Researcher: The target is an SCP2 domain-containing protein from Adineta ricciae: MPQEDLKAQVAFAEINKRAQAQPTLVKKVGAVIVFDITKGGNVQQSWTVDGKQGTIYEGKPKEGATAQVTITVDDDDFIQLATGQANAPALFAKGKLKVKGNVMLAQKLSTLFKEQSKL

The starting binder is a nanobody, numbered sequentially rather than by an antibody scheme: QVQLQESGGGLVQAGGSLRLSCAVSGISVSDLIMYWYRQAPGKQRELVAIIGTDGLTFYADSAKGRFTISRDNTKNTVYLQMDNLKPEDTAVYYCNARRDDTHYWGQGTQVTVSS

What is the site like?

Modeller: It is mostly helical. The target offers hydrophobic residues such as Val10, Ile15, Ile79 and Ala82, polar ones such as Gln80, Thr83 and Gln85, and charges including Glu14, Lys17 and Asp76. Every structure and binding outcome here is computed, not measured.

The starting nanobody has no reliable placement on the target, so its contacts are unknown. It is our first parent, meaning the best design so far, from which each variant is made.

Researcher: Is Asp54Glu in CDR2 with Asp100Gly in CDR3 a predicted improvement or regression in binding?

Modeller: A regression. One acid lengthens and another disappears, but the pose stays uncertain and neither swap can be singled out.

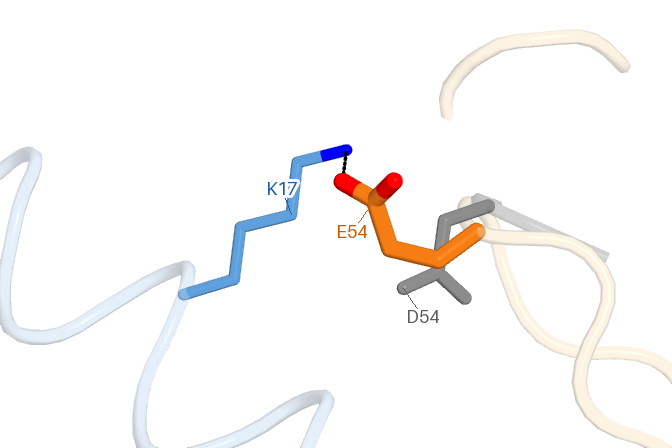
Asp54Glu near target Lys17, with the parent laid onto the variant's pose; close-ups show old side chains gray, new ones orange and target residues blue. Only one of the repeated predictions is pictured each time, with dashes for its possible hydrogen bonds; the text counts only contacts that most of the models share.

Researcher: Is Ile50Val, in CDR2, tolerated without loss of predicted affinity?

Modeller: No, predicted affinity falls. Valine is one carbon smaller, so bulk may matter here, though no dependable contacts confirm it.

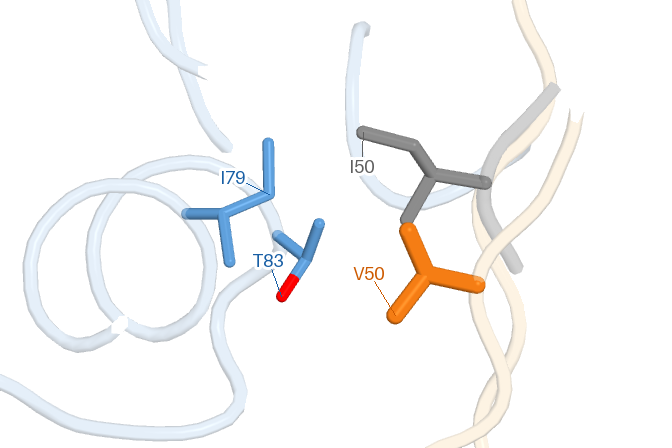
Ile50Val with target Ile79 and Thr83.

Researcher: Is Tyr35Trp, in CDR1, an upgrade?

Modeller: No, a predicted downgrade. Tryptophan is larger and lacks the hydroxyl, but without a settled pose I cannot say which matters.

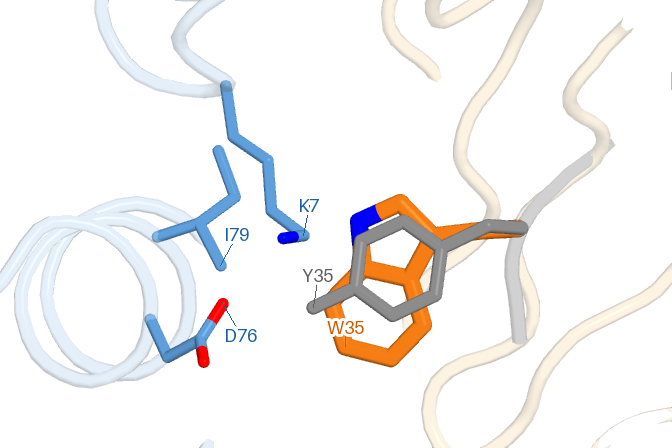
Tyr35Trp with target Lys7, Asp76 and Ile79.

Researcher: Is Thr53Leu, in CDR2, neutral as far as binding goes?

Modeller: Yes, neutral in the prediction. The more hydrophobic side chain brings no evident advantage, and the parent keeps threonine.

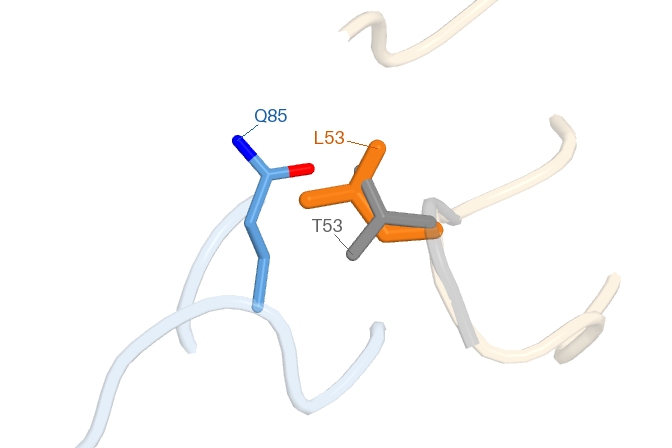
Thr53Leu beside target Gln85.

Researcher: Back at binder position 50, is the Ile50Thr variant a stronger binder?

Modeller: No, it is predicted to be weaker. Threonine and valine both keep isoleucine's branching but are smaller, so lost hydrophobic bulk could explain both results. The placement remains unresolved.

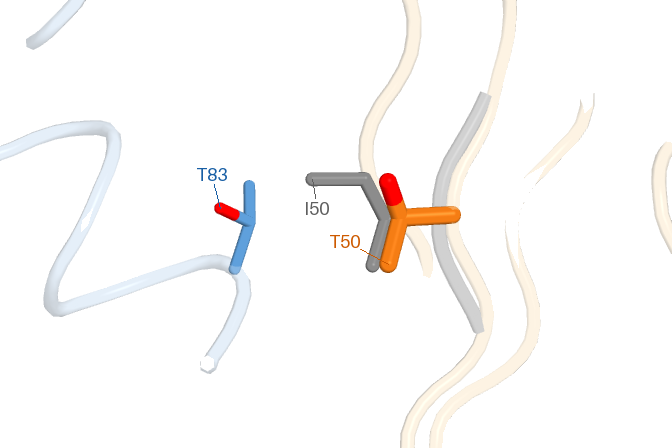
Ile50Thr near target Thr83, with the parent laid onto the variant's pose.

Researcher: Does Phe58Arg, in CDR2, improve on the parent or set it back?

Modeller: It sets predicted binding back. An aromatic ring gives way to a flexible, charged side chain, with no trustworthy pose to show the consequences.

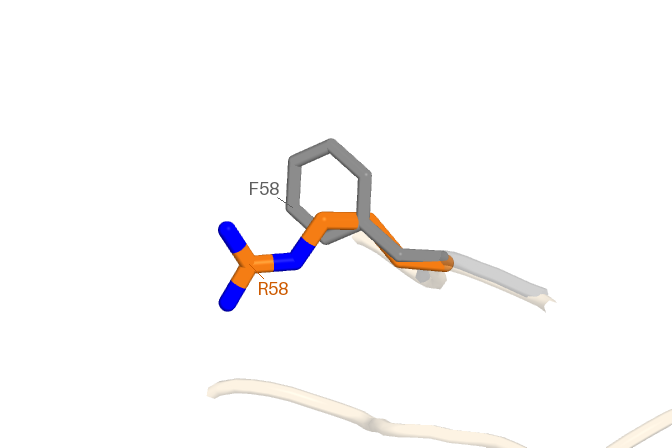
Phe58Arg, with the parent laid onto the variant's pose and no target residue close enough to draw.

Researcher: Does the binder tolerate Gly52Ala in CDR2 together with Asp100Gly?

Modeller: No, it loses predicted affinity. Exchanging glycines can alter the flexibility of both loops, but their effects cannot be separated here.

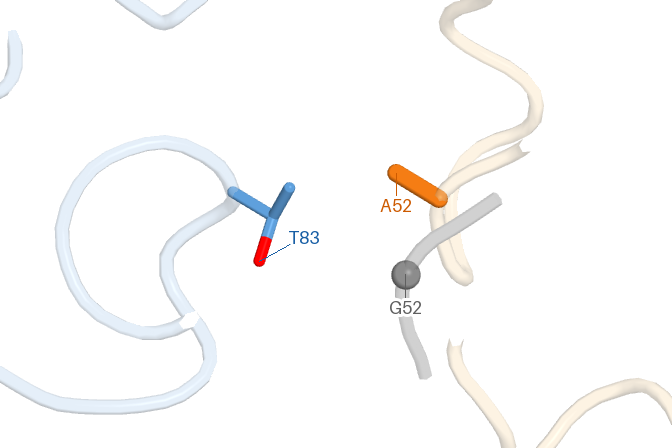
Gly52Ala beside target Thr83.

Researcher: Would Phe58Leu count as an upgrade?

Modeller: No, a computed downgrade, again with uncertain contacts. Since both leucine and arginine fall short, I infer that the ring's size or shape matters beyond simple hydrophobicity.

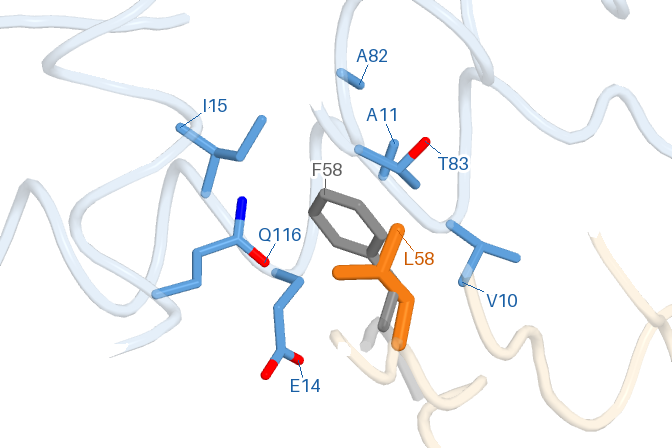
Phe58Leu among target Val10, Ala11, Glu14, Ile15, Ala82, Thr83 and Gln116.

Researcher: Is Ser30Lys in CDR1, paired with Asp100Gly, a neutral change?

Modeller: Yes, expected binding is about the same. The pair makes the binder more positive without settling its placement, and neither swap is kept.

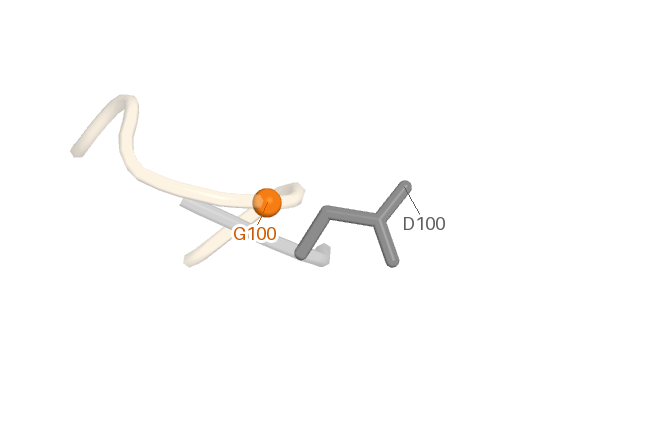
Asp100Gly, with no target residue near enough to draw.

Researcher: Does Gly52His make a stronger binder?

Modeller: No, a weaker one by prediction. The position may need glycine's small size or backbone freedom. That also fits the alanine variant, although it carries a second swap and neither has a reliable pose.

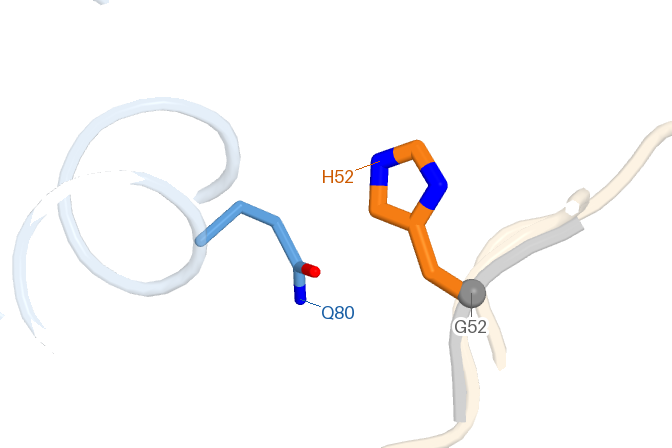
Gly52His near target Gln80, with the parent laid onto the variant's pose.

Researcher: Is Asp31Met in CDR1 with Asp101Leu in CDR3 an improvement or a regression?

Modeller: A predicted regression. Two acids become hydrophobic at once, and no contacts are available to explain the loss. The starting nanobody is still the parent.

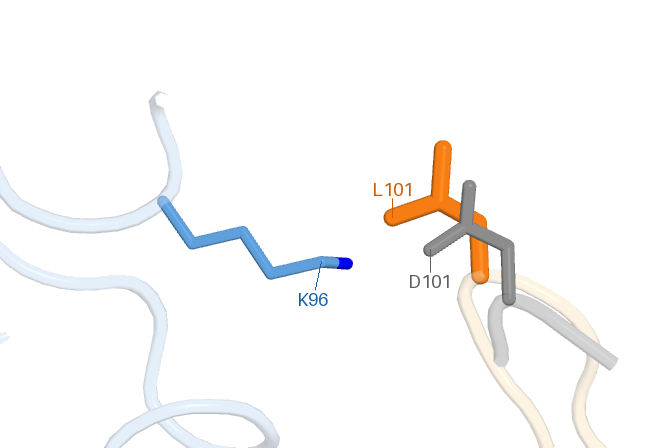
Asp101Leu beside target Lys96.

Researcher: Are Arg98Gln and Asp100Gly, both in CDR3, tolerated without loss of affinity?

Modeller: Yes, and predicted affinity even improves greatly. This variant has a confident pose and becomes the parent. Its Gln98 rests against target Asp76 and hydrogen bonds to that residue's backbone, while its Gly100 only grazes target Gln80.

Glutamine's amide may fit where arginine does not, and removing the binder's Asp100 may ease repulsion from target Asp76 and Asp77. Asp100Gly brings no gain in its earlier pairings, but neither swap appears alone, so the credit belongs to the pair.

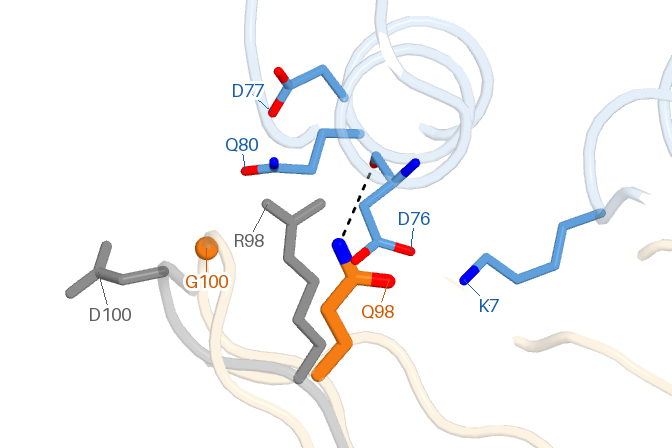
Arg98Gln and Asp100Gly with target Lys7, Asp76, Asp77 and Gln80.

Researcher: In this parent, Leu56 in CDR2 lies against target Ser117. Is Leu56Ile an upgrade?

Modeller: Yes, a predicted upgrade, and it joins the two CDR3 swaps in the parent. Ile56 keeps the contact with target Ser117 and adds target Thr83, while binder Phe58 gains target Ala82. Isoleucine is the same size as leucine but branches nearer the backbone, which may seat this part of CDR2 more snugly.

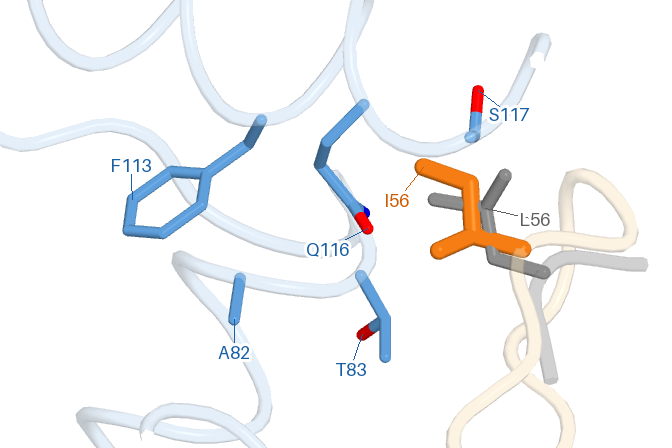
Leu56Ile with target Ala82, Thr83, Phe113, Gln116 and Ser117.

Researcher: Binder Phe58 now nestles among target Ala11, Glu14, Ile15, Ala82 and Gln116. Is the Phe58Asn variant a stronger binder?

Modeller: No, it is predicted to be far weaker, and its placement becomes unreliable. A small polar amide probably cannot cover the largely nonpolar patch that the ring spans. A need for that broad ring would also explain the leucine and arginine results.

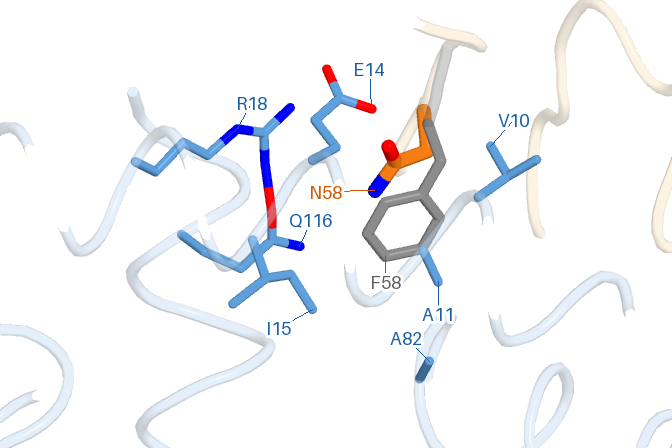
Phe58Asn laid onto the parent's pose, with target residues including Ala11, Glu14, Ile15, Ala82 and Gln116.

Researcher: Next to that ring, binder Thr57 lightly brushes target Glu14 and Arg18. Is Thr57Pro with Phe58Lys an improvement or a regression?

Modeller: A large predicted regression, leaving no dependable pose. Losing the ring is a plausible cause, given the other swaps there. However, proline also restricts the backbone and removes its amide hydrogen, so either swap could contribute.

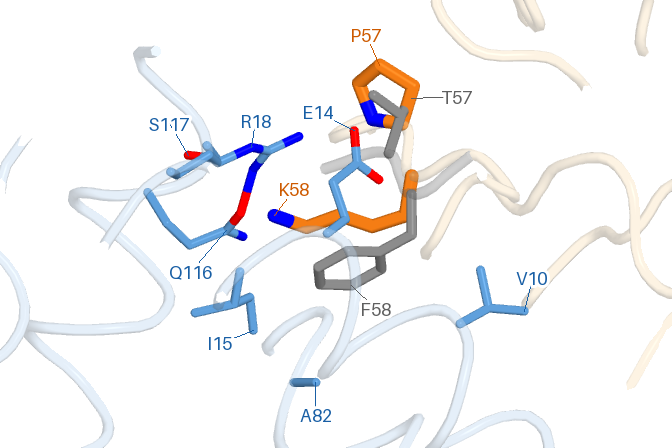
Thr57Pro and Phe58Lys laid onto the parent's pose, with target residues including Glu14, Ile15, Arg18 and Ala82.

Researcher: Ile33 in CDR1 contacts target Ile79, Gln80 and Gln85, and Tyr59 in CDR2 makes a backbone hydrogen bond to target Glu14. Is Ile33Leu with Tyr59Glu tolerated?

Modeller: No, predicted affinity drops sharply. Leu33 keeps those neighbours and adds target Thr83, which binder Phe58 also reaches. Glu59, however, loses the hydrogen bond and only skims target Val10. Binder His103 stops packing against target Asp76, and binder Lys64 trades one nearby like charge, target Arg18, for another, Lys17.

An acid near target Glu14 may be repelled, or leucine may shift the fit. The pair leaves the cause open, but added contacts alone evidently do not guarantee a better design.

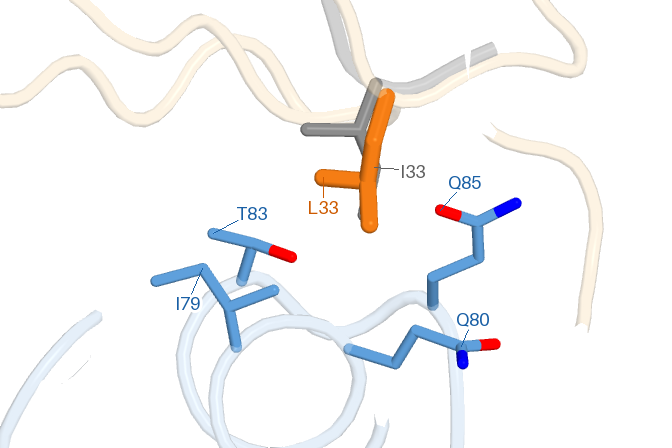
Ile33Leu with target Ile79, Gln80, Thr83 and Gln85.

Researcher: Binder Gln98 touches target Asp76 and hydrogen bonds to its backbone. Is Gln98Lys an upgrade?

Modeller: No, a predicted downgrade, so glutamine stays. Lys98 still touches target Asp76, but the hydrogen bond is gone and no salt bridge replaces it. A well-placed amide seems to be worth more here than a positive charge beside an acid.

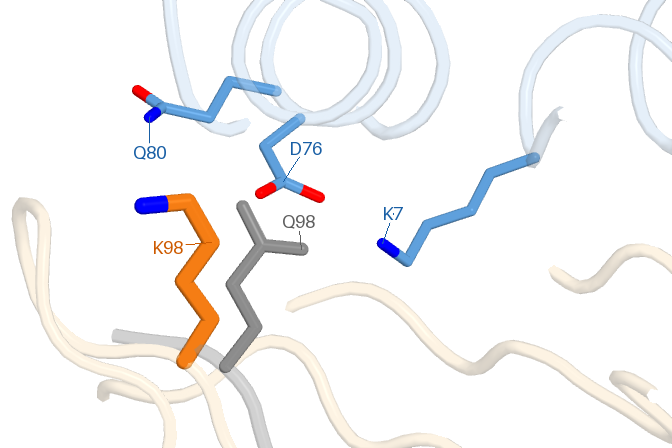
Gln98Lys with target Lys7, Asp76 and Gln80.

Researcher: Which design is best overall?

Modeller: The one carrying Leu56Ile, Arg98Gln and Asp100Gly, predicted to bind far better than the start: QVQLQESGGGLVQAGGSLRLSCAVSGISVSDLIMYWYRQAPGKQRELVAIIGTDGITFYADSAKGRFTISRDNTKNTVYLQMDNLKPEDTAVYYCNAQRGDTHYWGQGTQVTVSS

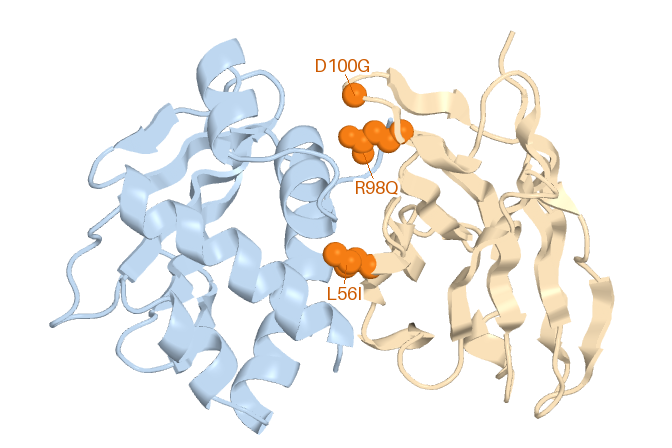
The whole final complex, with the target pale blue, the binder pale orange and side chains that differ from the start as orange spheres.

Researcher: What does this target want from a binder?

Modeller: The predictions favor a closely fitted hydrophobic centre. That means phenylalanine at binder position 58 against target Ala11, Ile15 and Ala82, and isoleucine at 56 against target Thr83 and Ser117. The binder's Ile33, Tyr35 and Ile50 all meet target Ile79, which in hindsight may explain why enlarging 35 or shrinking 50 fares poorly.

Around that centre they favor specific polar partners. In CDR3, neutral Gln98, accompanied by Gly100, hydrogen bonds to target Asp76, as does His103. Binder Asp31 and Tyr59 make backbone hydrogen bonds to target Gln85 and Glu14, respectively. Modelled salt bridges join binder Asp61 to target Lys17, binder Lys64 to target Glu14, and binder Asp101 to target Lys96, though no variant isolates their value.

For the binder, the predictions argue against replacing the ring at 58 with an aliphatic, polar or charged side chain, adding bulk at Gly52, or putting lysine at 98. They also disfavor combining Leu33 with Glu59, and making Asp31 and Asp101 hydrophobic together.